Designing a minibinder against the glutamate mutase sigma subunit

The binder covers a surface of the bacterial glutamate mutase sigma subunit made of one helix face, the start of a second helix and several neighbouring loops. It is a 94-residue minibinder that meets this surface mainly with four strands. All structures here are computed, and the verdicts rest on predicted interface scores rather than affinity measurements.

Target sequence: MKKATLVIGVIGADCHAVGNKVLDRVFSNHDFRVINLGVMVSQDEYIDAAIETGADAIVVSSIYGHGDIDCLGMRERCIERGLGDILLYVGGNLVVGKHDFADVETKFKEMGFDRVFAPSHDLEDVCQLMAHDINQRHDVDTRILEEAI

Starting binder: GKFKPLIDKVIDKVVDSFEEVLENPDKDYYAKFTSGGDQIFMLIDAEERELEVEPIYLDEDGNFVAETIELSLENRSVEEVAEELKAELEEIAN

Here is the predicted structure of the unmutated complex.
Amino acid sequence: MKKATLVIGVIGADCHAVGNKVLDRVFSNHDFRVINLGVMVSQDEYIDAAIETGADAIVVSSIYGHGDIDCLGMRERCIERGLGDILLYVGGNLVVGKHDFADVETKFKEMGFDRVFAPSHDLEDVCQLMAHDINQRHDVDTRILEEAI
Amino acid sequence: GKFKPLIDKVIDKVVDSFEEVLENPDKDYYAKFTSGGDQIFMLIDAEERELEVEPIYLDEDGNFVAETIELSLENRSVEEVAEELKAELEEIAN
Repeated sequence: MKKATLVIGVIGADCHAVGNKVLDRVFSNHDFRVINLGVMVSQDEYIDAAIETGADAIVVSSIYGHGDIDCLGMRERCIERGLGDILLYVGGNLVVGKHDFADVETKFKEMGFDRVFAPSHDLEDVCQLMAHDINQRHDVDTRILEEAI
Repeated sequence: GKFKPLIDKVIDKVVDSFEEVLENPDKDYYAKFTSGGDQIFMLIDAEERELEVEPIYLDEDGNFVAETIELSLENRSVEEVAEELKAELEEIAN
């Protein structure tokens, strides 16, 4: 079975790298091919890498709490670049201040993210959820092709 | 304080991992610890023999802060590394 490809990184003006390195190790150990862009990543850098590698998903990390600003318009940019169906994830400290996670999750899902991960979310569960989504997308695509015959 | 409940967990993980690192330089050693919105990421780079620890927490002004602690494992006992890591984490937490 071909490994699912993830493009990962820390969005915006954020140079804190250890968490991103840990994610790379966790995802790599859970049978993903990880394309790690590092820190200070722009939306276009994620999208360029996803196109070049044929990525199955983009995984955005935010540390400083500026995720709502940094991620604004990202789904639309994916659509404009031909990645309208790409799985788009976000996690970390997404907004400044104390917020109910349900409100943060709703906000980012309305922006077009497929899943929003809390800072406390278990990384093993994150891997399982992403693998499920990617396999589910693959099964739907296969069914559509079979029905078209 | 910020992330104080996590400090001993991080120290225990470092102590538990230390001998494995020396014997298995190709094995990944990492962990994520969370409590009340605070996080500590831990990574041991066995090739470089370096411990990286990064607490992420809210400061007194409500801003997220991430701080990186880097400690060499070369020619050091586990007790020396654990003591220094704990002191650095406690200084940041206070």

Each variant is compared with the parent sequence, the best design up to that point. All replacements are in the binder.

I56A shortens a third-strand isoleucine that rests on the target's Ile63. The predicted effect is negative. Alanine only grazes target Asn93, and binder Glu54 loses its hydrogen bond to the backbone of target Gly19. A methyl group is probably too short to maintain the hydrophobic contact.

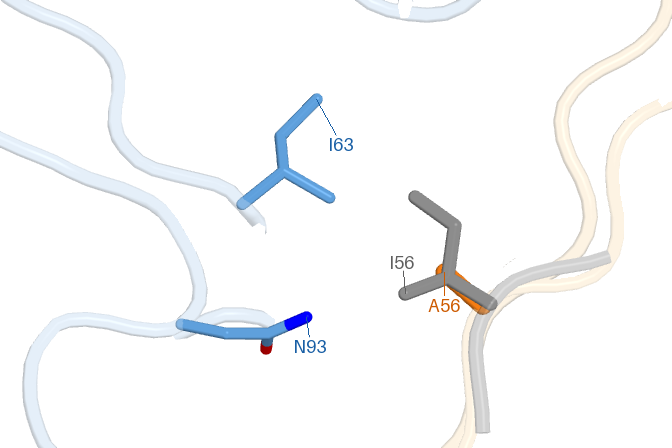
I56A near target Ile63 and Asn93, with the old side chain in gray, the new one in orange and target residues in blue. Throughout, dashed lines are the polar contacts of just the one model drawn; some don't hold up in repeat predictions, and the text doesn't count them.

D28G/Y30W changes a loop aspartate salt-bridged to target Arg25 and a first-strand tyrosine that lies against target Val22, Arg25 and Val26 while hydrogen bonding to Asn29. The variant is far inferior by the score. Glycine hardly reaches Arg25, and tryptophan touches Val22, Val26 and Leu123 without the Asn29 bond. Leaving the arginine poorly partnered is a plausible cause, though the two replacements cannot be separated.

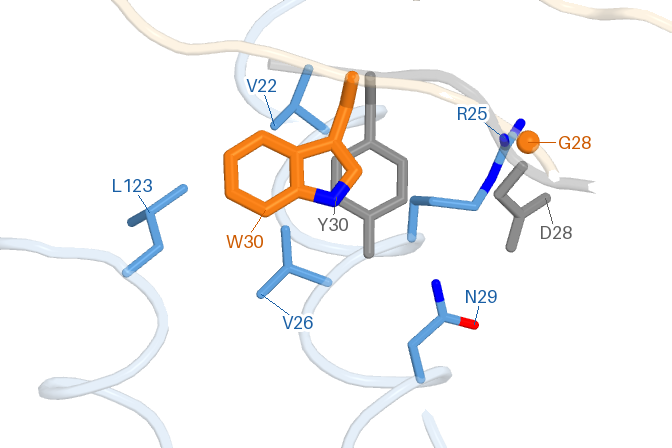
D28G/Y30W with target Val22, Arg25, Val26, Asn29 and Leu123.

F41V replaces the second-strand phenylalanine covering target Val18, Gly19 and Val22. The predicted effect is strongly negative. Valine reaches only Val18, and binder Tyr30 and Lys32 each lose a hydrogen bond. Glycine leaves the helix surface open, and a broad ring probably fills that space better than a short branched side chain.

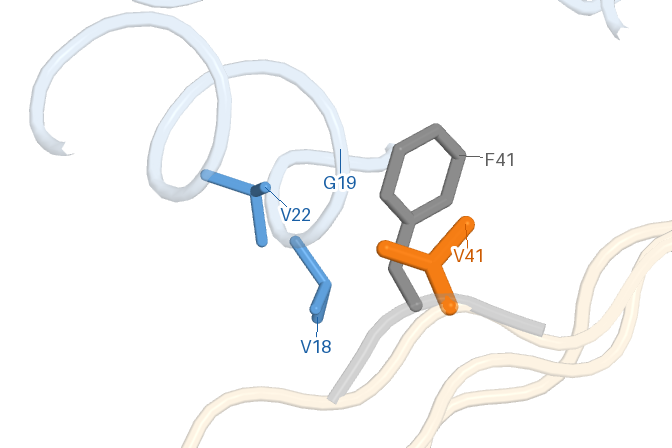
F41V with target Val18, Gly19 and Val22.

E52F exchanges a third-strand glutamate that touches target Val18 and forms a salt bridge with Lys21. By the score, it is much inferior. Phenylalanine retains only the Val18 contact. The lost charge pair may contribute, as may a rigid ring fitting poorly beside the lysine.

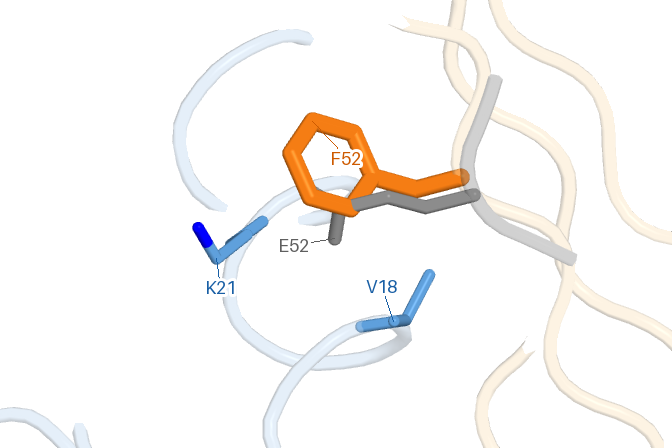
E52F with target Val18 and Lys21.

F41L/E52D alters both the ring over target Val18, Gly19 and Val22 and the glutamate paired with target Lys21. A large negative effect is predicted. Aspartate preserves the salt bridge, but leucine merely brushes Val18 and Gly19, and binder Tyr30 and Lys32 again lose hydrogen bonds. The resemblance to F41V suggests the missing ring matters, without clearing the aspartate.

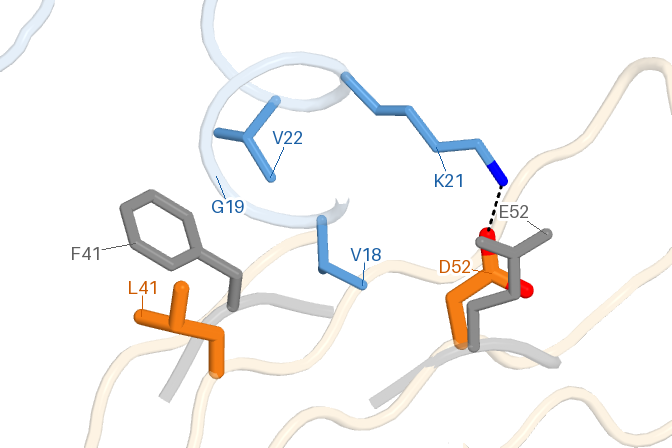
F41L/E52D with target Val18, Gly19, Lys21 and Val22.

E52W puts tryptophan in place of the glutamate beside target Val18 and Lys21. This variant is inferior by the score. The indole lies against both residues but cannot form a salt bridge, and binder Glu54 loses its bond to target Gly19. Contact with the lysine may explain why it fares less poorly than phenylalanine.

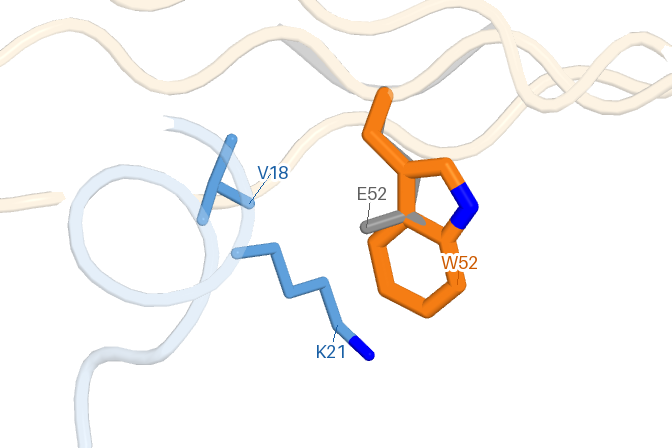
E52W with target Val18 and Lys21.

A31I/T34V changes two first-strand residues, an alanine that grazes target Val22 and a threonine resting on target Ser120. Their combined predicted effect is negative. Ile31 has no consistent target contact, while Val34 stays on Ser120. These small differences do not explain the decline.

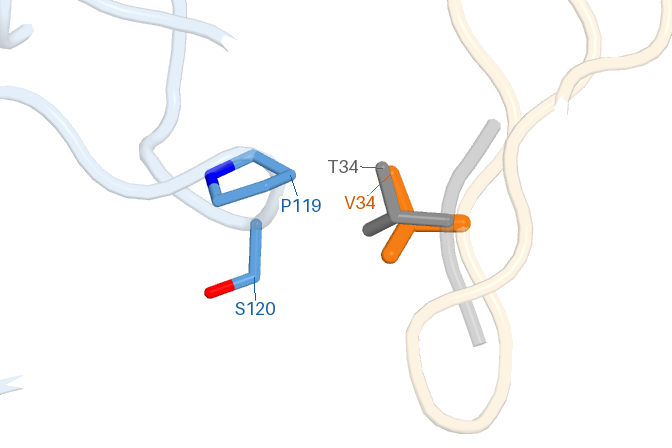
T34V with target Pro119 and Ser120.

F64Y adds a hydroxyl to the fourth-strand ring that sits against the target's Tyr64, Gly65 and Asn93. The variant is superior by the score and becomes the parent sequence. Tyrosine keeps all three contacts, and its polar tip may suit these loops. Binder Gln39 gains a hydrogen bond to target Asn93, but that bond also appears in several inferior variants, so it is not a sufficient explanation.

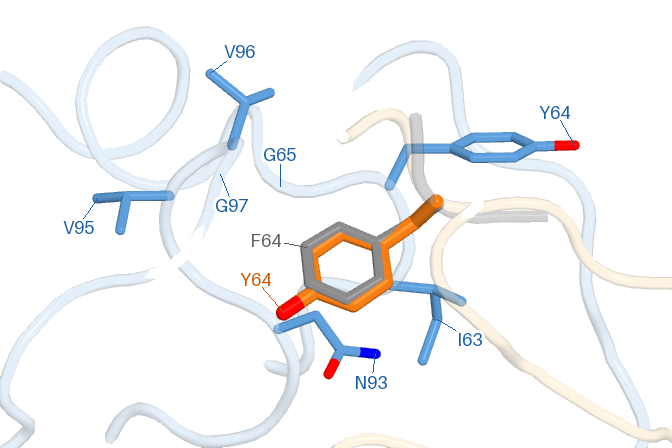
F64Y among the target loops, including Tyr64, Gly65, Asn93 and Val95.

D28Y/Y64Q replaces the aspartate paired with target Arg25 and the new tyrosine against the target's Tyr64, Gly65 and Asn93. The predicted effect is sharply negative. Tyr28 touches Arg25 without a salt bridge, and Gln64 misses Gly65. Arg25 also loses its contact with binder Leu43 and a salt bridge that the parent makes through Asp45. Disruption around the arginine may again be costly, though glutamine could share responsibility.

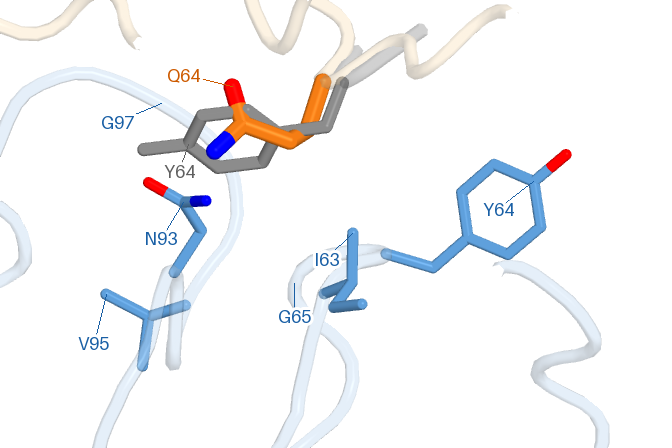
Y64Q with the target's Tyr64, Gly65 and Asn93.

T34Y/Y64M changes the threonine on target Ser120 and that same loop-facing tyrosine. The score is essentially unchanged, so the parent stays. Tyr34 extends to target Pro119, while Met64 holds the target's Tyr64 and Asn93 but not Gly65. A gain could be offsetting a loss, or both replacements could be neutral.

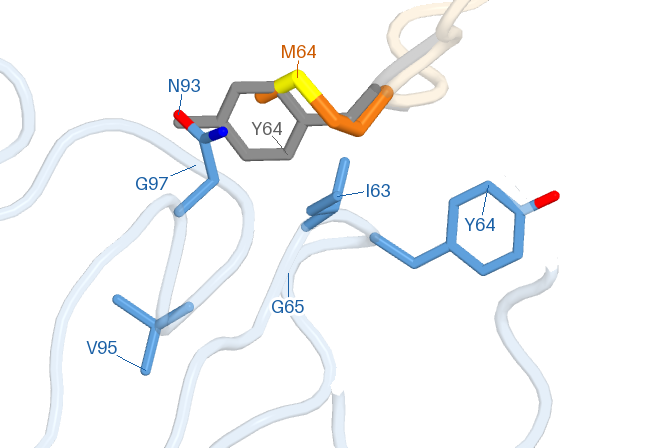
Y64M with the target's Tyr64, Gly65 and Asn93.

T34I/I56Y enlarges the residues touching target Ser120 and Ile63, respectively. It proves greatly inferior by the score. Both contacts persist, so they offer no explanation. Tyrosine may be too bulky at 56, or a branched hydrophobic residue may be unsuitable at 34.

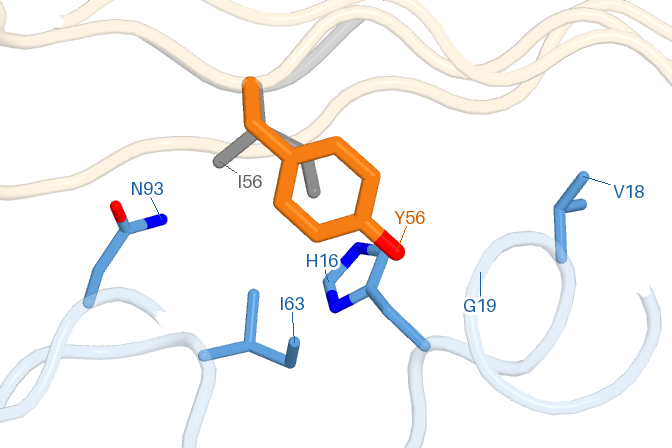
I56Y with target residues including His16, Ile63 and Asn93.

K32Q/E54D changes a first-strand lysine that hydrogen bonds to the backbone of target Pro119 and His121 and touches Leu123, plus a third-strand glutamate now resting on target His16 and Val18. The predicted effect is heavily negative. Gln32 keeps only the Pro119 bond, and Asp54 only the Val18 contact. Both side chains are shorter, so lost reach at either position is a likely cause.

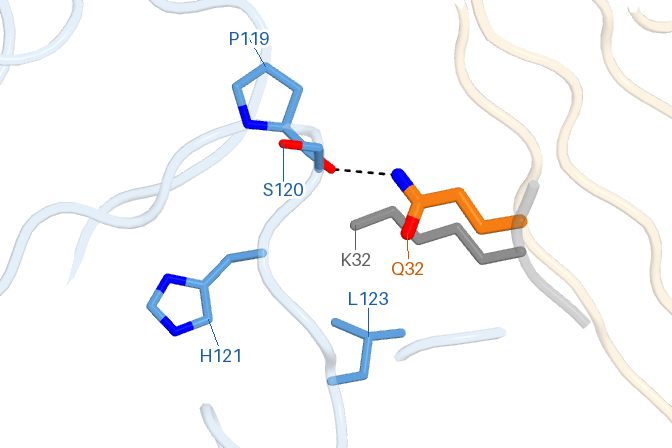
K32Q with target Pro119, Ser120, His121 and Leu123.

E52L substitutes leucine for the glutamate that contacts target Val18 and pairs with Lys21. The result is inferior by the score. Leucine touches only Val18, while binder Phe41 loses that same valine and binder Gln39 loses its bond to target Asn93. The cost may come from these neighbouring shifts as well as the missing charge.

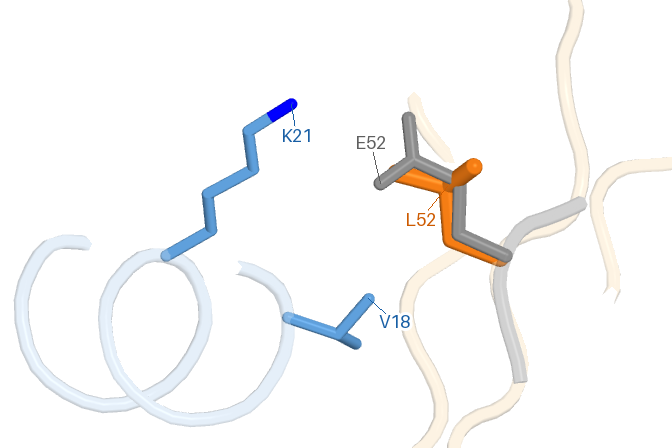
E52L with target Val18 and Lys21.

F41I puts isoleucine where the ring spans target Val18, Gly19 and Val22. Its predicted effect is negative and large. Isoleucine misses Val18, and binder Lys32 lets go of target His121 and Leu123. As with valine and leucine, an aliphatic side chain seems unable to cover the whole patch.

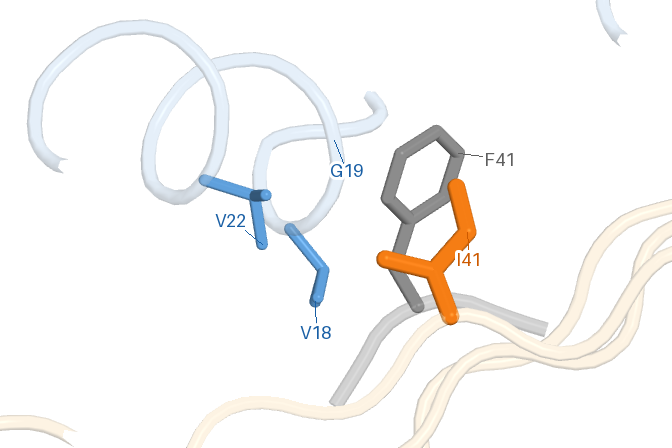
F41I with target Val18, Gly19 and Val22.

P5N/V21F changes two residues in the binder's first helix, neither in regular contact with the target. The predicted effect is positive, and both replacements enter the parent sequence. The new residues also stay clear of the target, so contacts cannot account for the gain. An effect on the binder's own fold is possible, from either replacement.

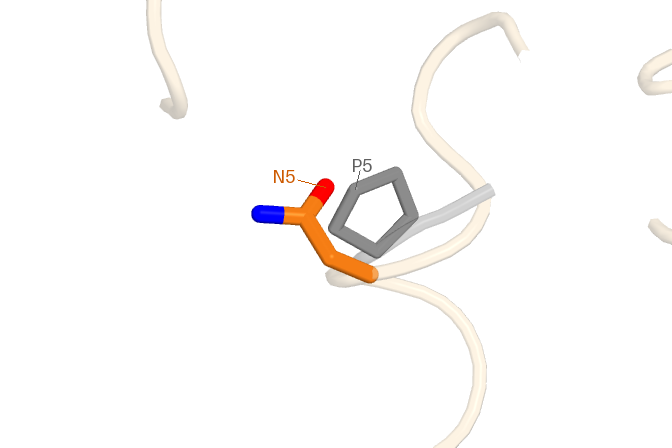
P5N, with no target residue close enough to be drawn.

E52L, made in this new parent, again removes the glutamate touching target Val18 and salt-bridged to Lys21. The score is about level, and glutamate is retained. Leucine contacts Val18 alone, but this time the neighbouring contacts survive. The value of that salt bridge apparently depends on the rest of the binder.

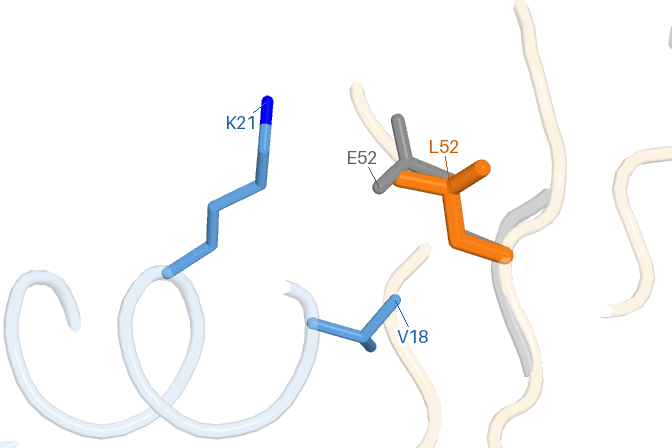
E52L in the updated parent, with target Val18 and Lys21.

The best design overall is P5N/V21F/F64Y, which is superior to the start by the score and has a confidently predicted interface.

Final binder: GKFKNLIDKVIDKVVDSFEEFLENPDKDYYAKFTSGGDQIFMLIDAEERELEVEPIYLDEDGNYVAETIELSLENRSVEEVAEELKAELEEIAN

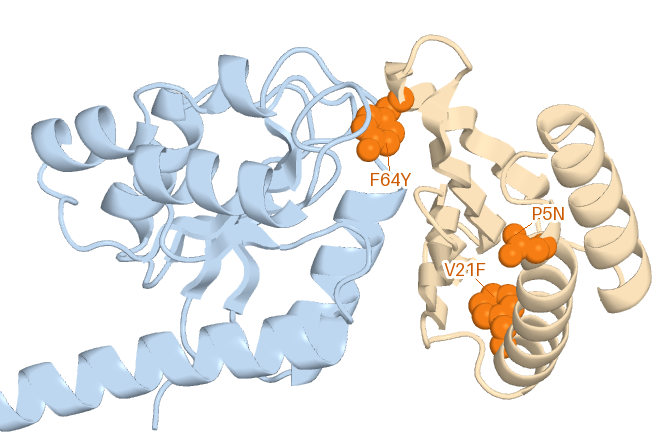
The final complex, with the target in pale blue, the binder in pale orange and side chains that differ from the start as orange spheres.

Against this target, the predictions favor phenylalanine at binder position 41 over the target's Val18, Gly19 and Val22, isoleucine at 56 against target Ile63, and tyrosine rather than phenylalanine at 64 against the loops. Methionine at 64 is tolerated alongside Tyr34. Glutamate at 52 is the safest partner for target Lys21, although leucine matches it in the final background.

On evidence from paired replacements only, the predictions also favor keeping binder Asp28 and Tyr30 around target Arg25, the long Lys32 reaching the Pro119 and His121 backbone, and Glu54 beside His16 and Val18. They disfavor smaller aliphatic residues at 41, alanine at 56, aromatic rings at 52 and combinations that strip Arg25 of its acidic partners.